The target, an EthD domain-containing protein: MGFNATVLYPNEPDTTFDMKYYLSNHMPLVEERFKKYGLKSWEVIQFYDTAAGGSSAQQQKQSGEEKPPFVTGCTLVWDSPDQLGAAMSSEDAKPVLDDIKNFCNKGPVFLGGQVVGKSST

The starting binder, a nanobody numbered sequentially along its chain: DVQLVESGGGLVQPGGSLRLSCAASGFTVSTYATGWFRQAPGKEREFIGTISAGNGNTQYAVSEKGRFTISRDNSKNTLYLQMNSLRPEDTAVYYCARARNPRMFFVYAYWGQGTLVTVSS

This is the structural model for those sequences.
């Protein structure tokens, strides 16, 4: 059916995250290194706070406690766990993991899972 | 020190069965995702399956077609790989591995030295 990796970067008081580098440098590197193992696509989400009544820009300036637990998420789409496992156990994974320090000062949560439901609409 | 030591490899005839063990030390086996991989000469390391921390949910490579079972004995701090219906193409060095940290599944940083399985008549 499908197998996805979900990567989440923690939003802590001192977290820094360089979205321009991530999209311009890191994600091309991921695609270059992992396409031969079957990486199908990726999607990156920038998370905003959800405080009642406030704008996300104003909330980010005023209170860190109301911000989301993660600043950025990435979904990597695969066909099977075999492919994700091969990519992550390969020598090609090392430059991808080593690049994290160039855009984020926090280590991510990395999850993998079977797609057990989806919509065609 | 984190150590993983595989054992139980050997020569087995096609159609046979073999159980591999992975003795863990320096960490509690139930607190990290762990898994099994193999590498045949001249080939990339191949994912076999993983067992999650805590509840012990398993995820297997589609390519092994249900012939392999991963289990864990927490009282012995040991992982197992039961291999059935072995074929000559299963000949490889088999490795167990532990996740880099509790938040990273499918990202393995600690590896054993491997145990050789030869499937030949």
């Amino acid at each position: 059916m499908g197998f996805n990796a979900t990567v989440l970067y923690p939003n802590e008081p001192d977290t820094t995250f360089d979205m321009k580098y991530y999209l311009s440098n890191h994600m091309p590197l991921v695609e270059e290194r992992f396409k031969k193992y079957g990486l199908k696509s990726w999607e990156v989400i920038q998370f905003y706070d959800t405080a009642a009544g406030g704008s996300s820009a104003q909330q980010q300036k005023q209170s860190g406690e109301e911000k989301p637990p993660f600043v950025t998420g990435c979904t990597l789409v695969w066909d099977s766990p075999d492919q994700l496992g091969a990519a992550m156990s390969s020598e090609d994974a090392k430059p991808v993991l080593d690049d994290i320090k160039n855009f984020c000062n926090k280590g991510p949560v990395f999850l993998g899972g079977q797609v057990v439901g989806k919509s065609s609409t | 020190d984190v150590q993983l030591v595989e054992s139980g490899g050997g020569l087995v005839q096609p159609g046979g069965s073999l159980r591999l063990s992975c003795a863990a030390s320096g960490f509690t086996v139930s607190t990290y995702a762990t898994g099994w991989f193999r590498q045949a000469p001249g080939k990339e390391r191949e994912f076999i399956g993983t067992i999650s921390a805590g509840n012990g949910n398993t995820q297997y490579a589609v390519s092994e077609k249900g012939r392999f079972t991963i289990s864990r004995d927490n009282s012995k701090n040991t992982l197992y790989l039961q291999m059935n219906s072995l074929r000559p193409e299963d000949t490889a060095v088999y490795y167990c591995a532990r996740a880099r940290n509790p938040r990273m599944f499918f990202v393995y940083a600690y590896w054993g030295q491997g145990t050789l399985v030869t499937v030949s008549s």

The site combines a target strand, Val109 to Gln114, with Phe3 and a helical surface including Pro81, Asp82, Leu84, Met88 and Leu97. The binder's CDR3 loop forms backbone hydrogen bonds with target Phe110 and sets side chains against the surrounding nonpolar residues. Its framework meets target Pro81, Asp82, Gly85 and Ser89.

Every structure and every gain, loss or tie here is computed, not measured. Each mutant is built from and compared with the incumbent, the best design so far.

## Mutant 1: positions 59 and 107

Changing binder glutamine 59 to alanine and valine 107 to leucine is predicted to destabilize the complex. In the incumbent, Gln59 of CDR2 rests against target Phe3 and Pro81, while Val107 of CDR3 meets target Met88, Leu97 and Phe110. The mutant cannot be placed reliably, and either substitution could be responsible.

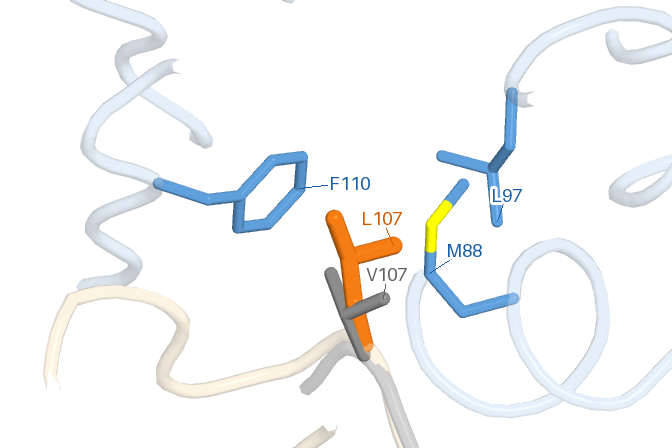
Valine 107 to leucine, with the old side chain gray, the new one orange, and target Met88, Leu97 and Phe110 blue. The close-ups each come from a single predicted structure, whose polar contacts are dashed; the text counts only contacts that most of the models share.

## Mutant 2: position 103

On its own, arginine 103 to methionine appears to disfavor modelled binding. This CDR3 arginine lies against target Val109 and shares a backbone hydrogen bond with Phe110. Methionine could make that bond too, so the mutant's uncertain placement suggests that the side chain matters.

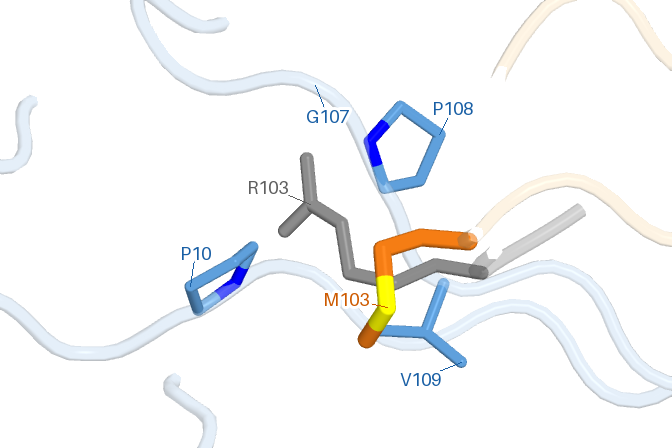
Arginine 103 to methionine, near target Pro108 and Val109.

## Mutant 3: positions 105 and 107

Phenylalanine 105 to tyrosine with valine 107 to leucine is a predicted loss for binding. Binder Phe105 pairs with the backbone of target Phe110 and leans on Leu111. No dependable complex emerges. Leu107 is shared with the first mutant, which makes it suspect without isolating its effect.

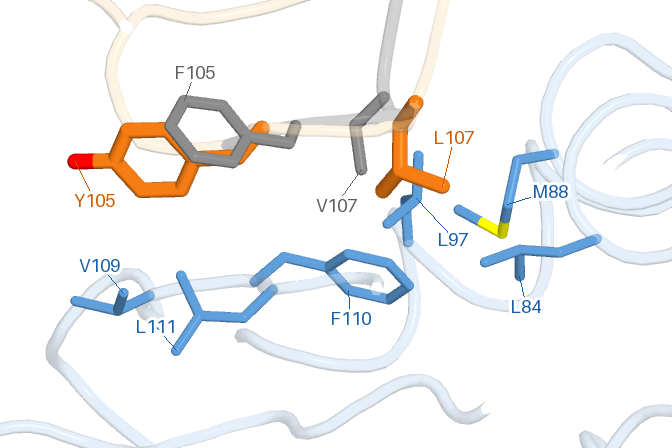
Phenylalanine 105 to tyrosine and valine 107 to leucine, with target Met88, Leu97, Phe110 and Leu111.

## Mutant 4: positions 59 and 100

Against the incumbent, glutamine 59 to tryptophan with arginine 100 to isoleucine is computed to be worse. The first adds bulk beside target Phe3 and Pro81; the second removes a charged CDR3 side chain that grazes target Leu97. The resulting geometry is too uncertain to interpret.

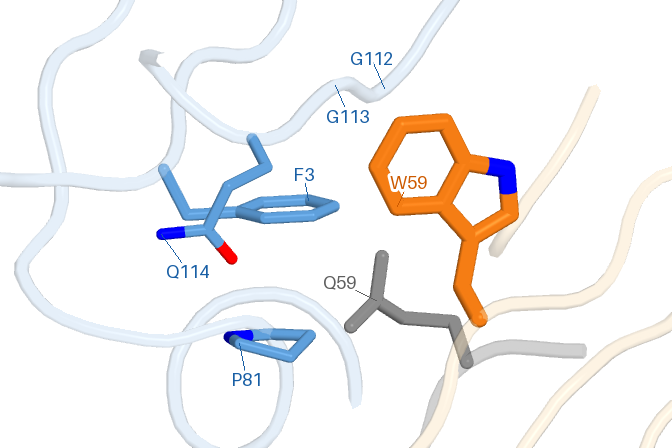
Glutamine 59 to tryptophan, near target Phe3 and Pro81.

## Mutant 5: position 59

With glutamine 59 to tryptophan alone, the binder's predicted hold loosens. No clear binding arrangement remains, even with Arg100 present. The space beside target Phe3 and Pro81 may suit a flexible amide better than a rigid double ring.

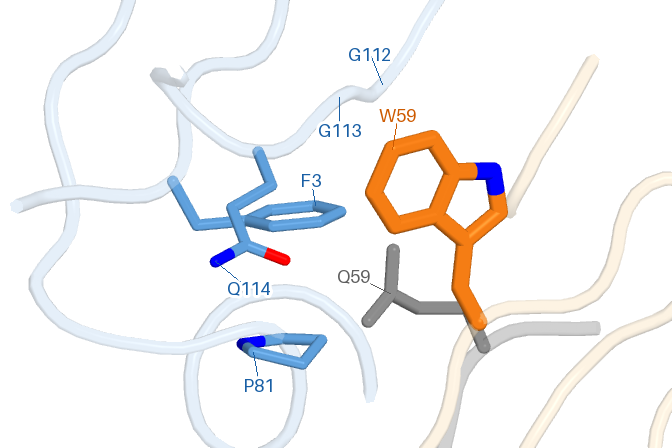
Glutamine 59 to tryptophan, with target Phe3, Pro81 and Gln114.

## Mutant 6: position 106

Phenylalanine 106 to lysine in CDR3 is expected to lower affinity. The ring sits against target Phe3, Leu84 and Gly112, whereas the mutant finds no convincing fit. Burying a charge on this nonpolar patch is probably costly.

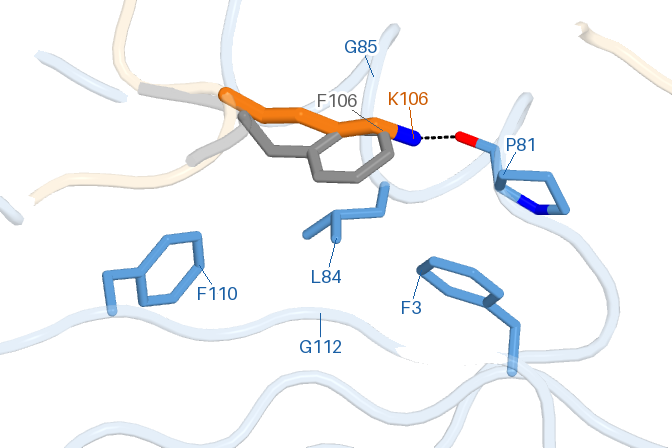
Phenylalanine 106 to lysine, among target Phe3, Leu84 and Gly112.

## Mutant 7: position 100

Arginine 100 to serine destabilizes the modelled complex. The binder's placement becomes uncertain, which the arginine's glancing contact with target Leu97 does not explain.

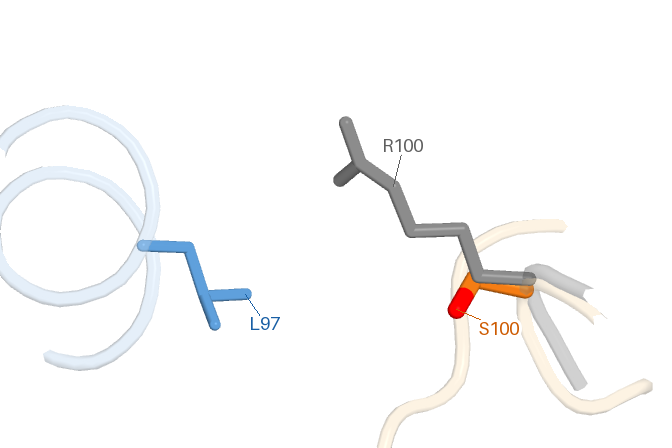
Arginine 100 to serine, near target Leu97.

## Mutant 8: position 107

Taken alone, valine 107 to methionine appears to disfavor binding in the prediction. Compact, branched valine nestles against target Met88, Leu97 and Phe110. A longer, more flexible chain may fit less well, although no trustworthy structure shows how. The starting design remains the incumbent.

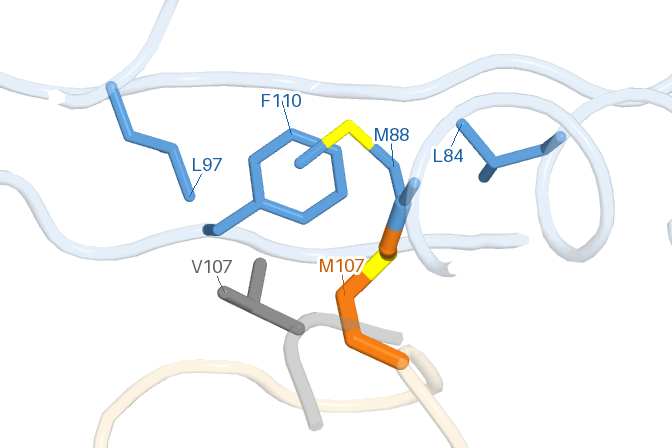
Valine 107 to methionine, with target Met88, Leu97 and Phe110.

## Mutant 9: position 106

Phenylalanine 106 to tryptophan is a large predicted gain for binding. Trp106 keeps the contacts with target Phe3, Leu84 and Gly112 and reaches Pro81, Gly85 and Phe110. Binder Phe105 also settles against target Phe110.

The larger ring plausibly fills the space between helix and strand more completely, with the target's glycines, which lack side chains, allowing a close approach. This mutant becomes the incumbent.

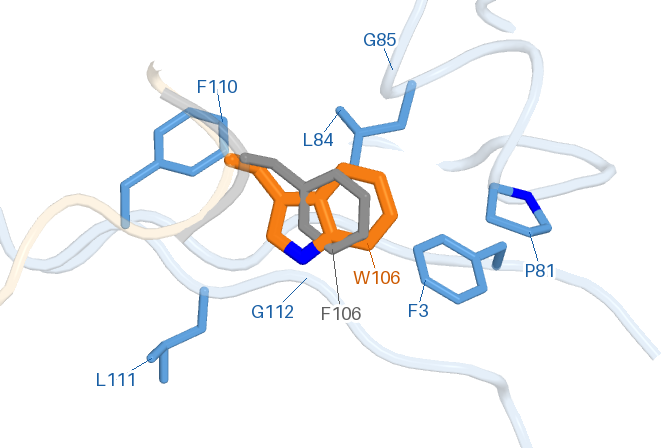
Phenylalanine 106 to tryptophan, among target Phe3, Pro81, Leu84, Gly85, Phe110 and Gly112.

## Mutant 10: positions 101 and 105

Compared with the incumbent, asparagine 101 to serine with phenylalanine 105 to aspartate is predicted to bind better. Neither residue at CDR3 position 101 touches the target consistently. Asp105 retains the backbone bond to target Phe110 and the contact with Leu111, but gives up packing against Phe110.

A ring thus seems dispensable here, although the contacts neither explain the gain nor assign it to one substitution. Both are carried forward.

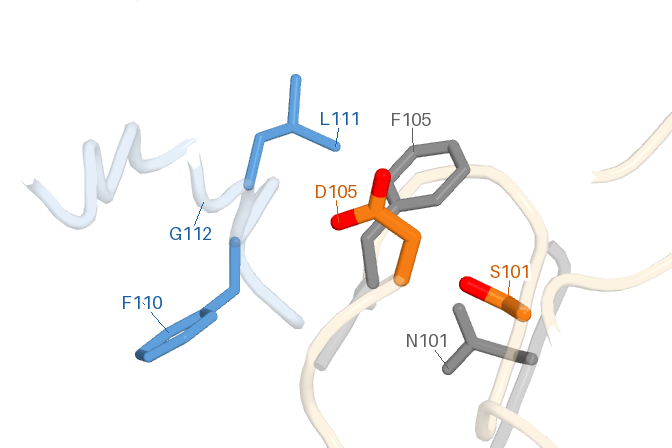
Asparagine 101 to serine and phenylalanine 105 to aspartate, with target Phe110, Leu111 and Gly112.

## Mutant 11: position 106

With tryptophan 106 to valine, the computed hold on the target loosens. Valine reaches only target Leu84 and Phe110. Elsewhere, binder Gln59 leaves target Pro81, and target Asp82 loses its packing with binder Ala61 and a backbone hydrogen bond from Ser63. A new bond from binder Asp105 to the backbone of target Gly112 apparently cannot compensate.

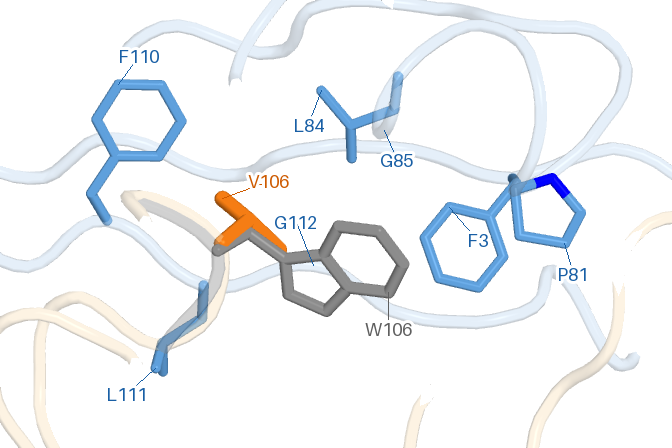
Tryptophan 106 to valine, with target Leu84, Phe110 and Gly112.

## Mutant 12: position 106

Tryptophan 106 to proline is expected to lower affinity sharply. The broad ring spanning the target's helix and strand is gone, and no reliable arrangement results. Proline also constrains the backbone, which might disturb the neighboring hydrogen bond to target Phe110.

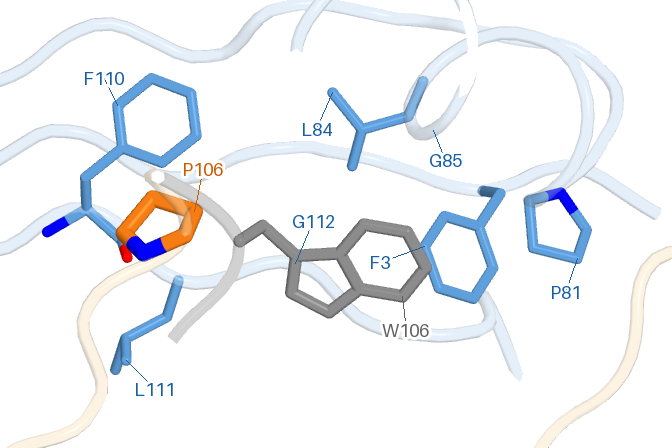
Tryptophan 106 to proline, overlaid on the incumbent's pose, with target Phe3, Leu84 and Phe110.

## Mutant 13: position 33

Alanine 33 to glutamate is predicted to stabilize the complex. Neither side chain at this CDR1 position makes a lasting target contact, and binder Gln59 loses touch with target Pro81, so the contacts leave the gain unexplained. Glu33 joins the incumbent.

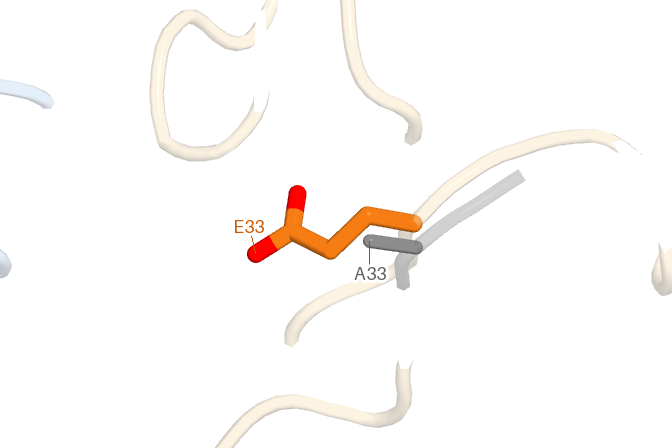
Alanine 33 to glutamate, with no target residue close enough to draw.

## Mutant 14: positions 104 and 105

Taken together, methionine 104 to tyrosine and aspartate 105 to tyrosine appear to disfavor modelled binding strongly. Tyr104 keeps methionine's contact with target Pro108, and Tyr105 keeps the backbone bond while adding packing on target Leu111, which Asp105 by now lacks. Binder Gln59 regains target Pro81, and binder Arg103 bonds to the backbone of target Gly107.

However, binder Trp106 loses target Phe110. The added rings may disturb its seating, but neither can be blamed separately.

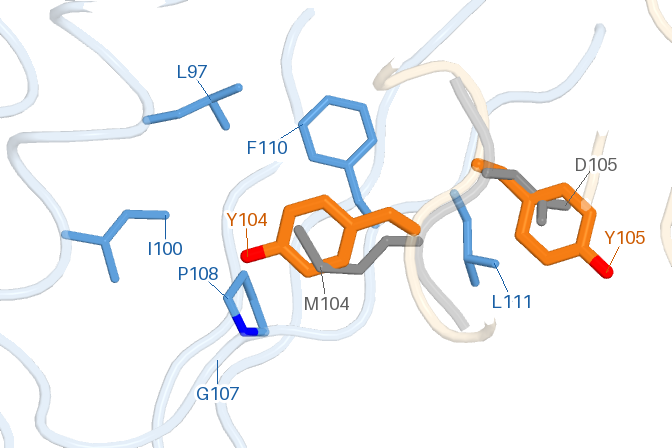
Methionine 104 and aspartate 105 each to tyrosine, with target Pro108, Phe110 and Leu111.

## Mutant 15: position 106

Tryptophan 106 to glycine is a large predicted loss for binding. Glycine only brushes target Phe3, Leu84, Gly112 and Gly113, and the binder sits differently, suggesting that the ring helps fix its orientation.

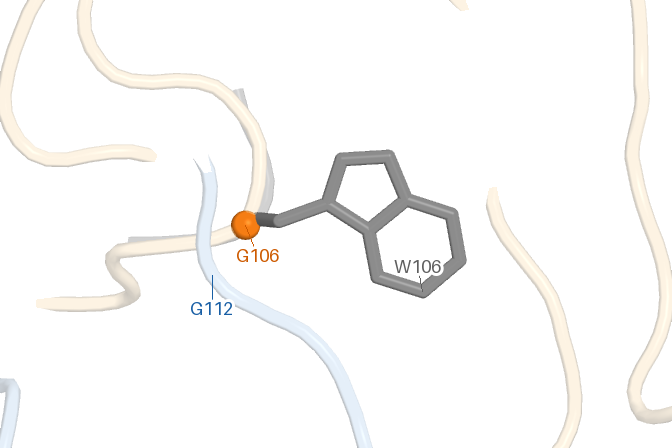
Tryptophan 106 to glycine near target Gly112, with the incumbent overlaid on the new pose.

## Mutant 16: position 100

Against the incumbent, arginine 100 to phenylalanine is computed to be about equivalent. The faint contact with target Leu97 disappears, while binder Val62 gains one with target Pro81. Arginine seems inessential in this background, but the incumbent retains it.

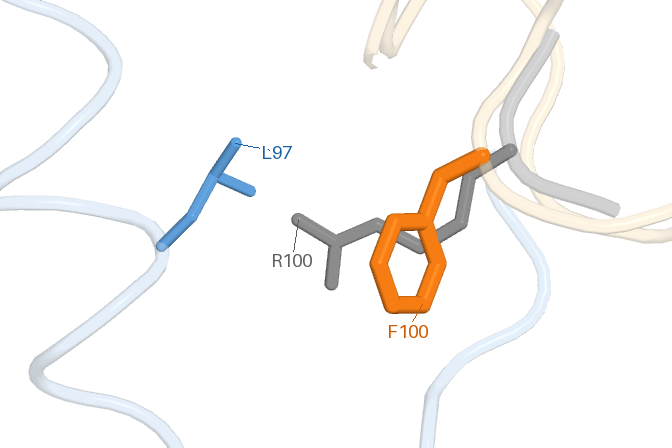
Arginine 100 to phenylalanine, near target Leu97.

## Mutant 17: positions 105 and 107

With aspartate 105 to phenylalanine and valine 107 to isoleucine, the predicted hold loosens greatly. Phe105 keeps the backbone bond and adds target Leu111, Ile107 meets the same residues as valine, and binder Gln59 and Val62 both pick up target Pro81. These contacts do not explain the loss: touching more of the target need not improve a design.

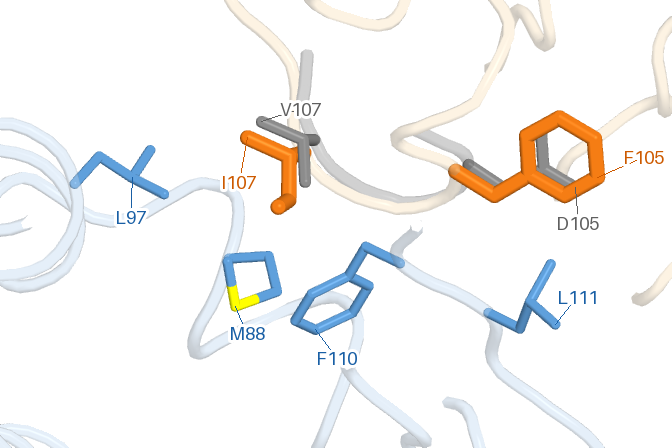
Aspartate 105 to phenylalanine and valine 107 to isoleucine, with target Met88, Leu97, Phe110 and Leu111.

## What the predictions favor

The best design overall is mutant 13: DVQLVESGGGLVQPGGSLRLSCAASGFTVSTYETGWFRQAPGKEREFIGTISAGNGNTQYAVSEKGRFTISRDNSKNTLYLQMNSLRPEDTAVYYCARARSPRMDWVYAYWGQGTLVTVSS

It carries Glu33, Ser101, Asp105 and Trp106, has a confidently modelled interface, and is predicted to bind far better than the start.

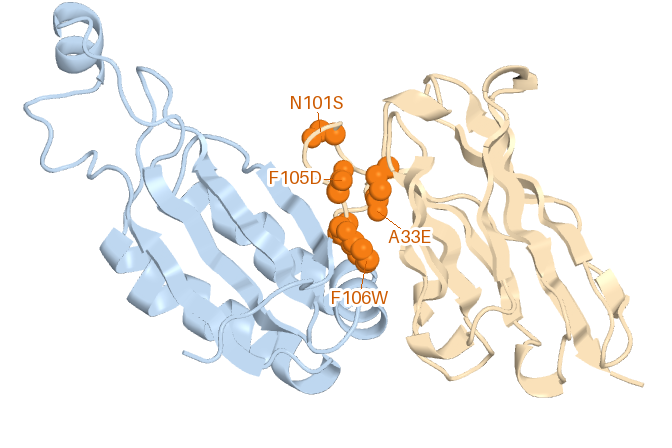
The final complex, target pale blue and binder pale orange, with side chains that differ from the start as orange spheres.

Above all, the predictions favor a large aromatic side chain at binder position 106, bridging the target's helix and strand. Tryptophan surpasses phenylalanine, while lysine, valine, proline and glycine each do worse than the ring they replace. Beside it, they favor compact Val107 against target Met88, Leu97 and Phe110. Every mutant that enlarges this residue fares worse, though only methionine is tested alone.

Along the strand, binder Arg103 and Asp105 supply backbone bonds to target Phe110, and binder Met104 covers target Pro108. Aromatic residues at 105 look best avoided, as does tyrosine at 104, but that evidence comes entirely from paired substitutions. Methionine at 103, tryptophan at 59 and serine at 100 are each disfavored in the starting background, while Glu33 is favored without a steady contact.

The framework, left unvaried, completes the predicted interface. Binder Phe37, Phe47 and Trp111 lay aromatic rings on the helical surface, and Val62 and Ser63 provide hydrogen bonds to target Asp82.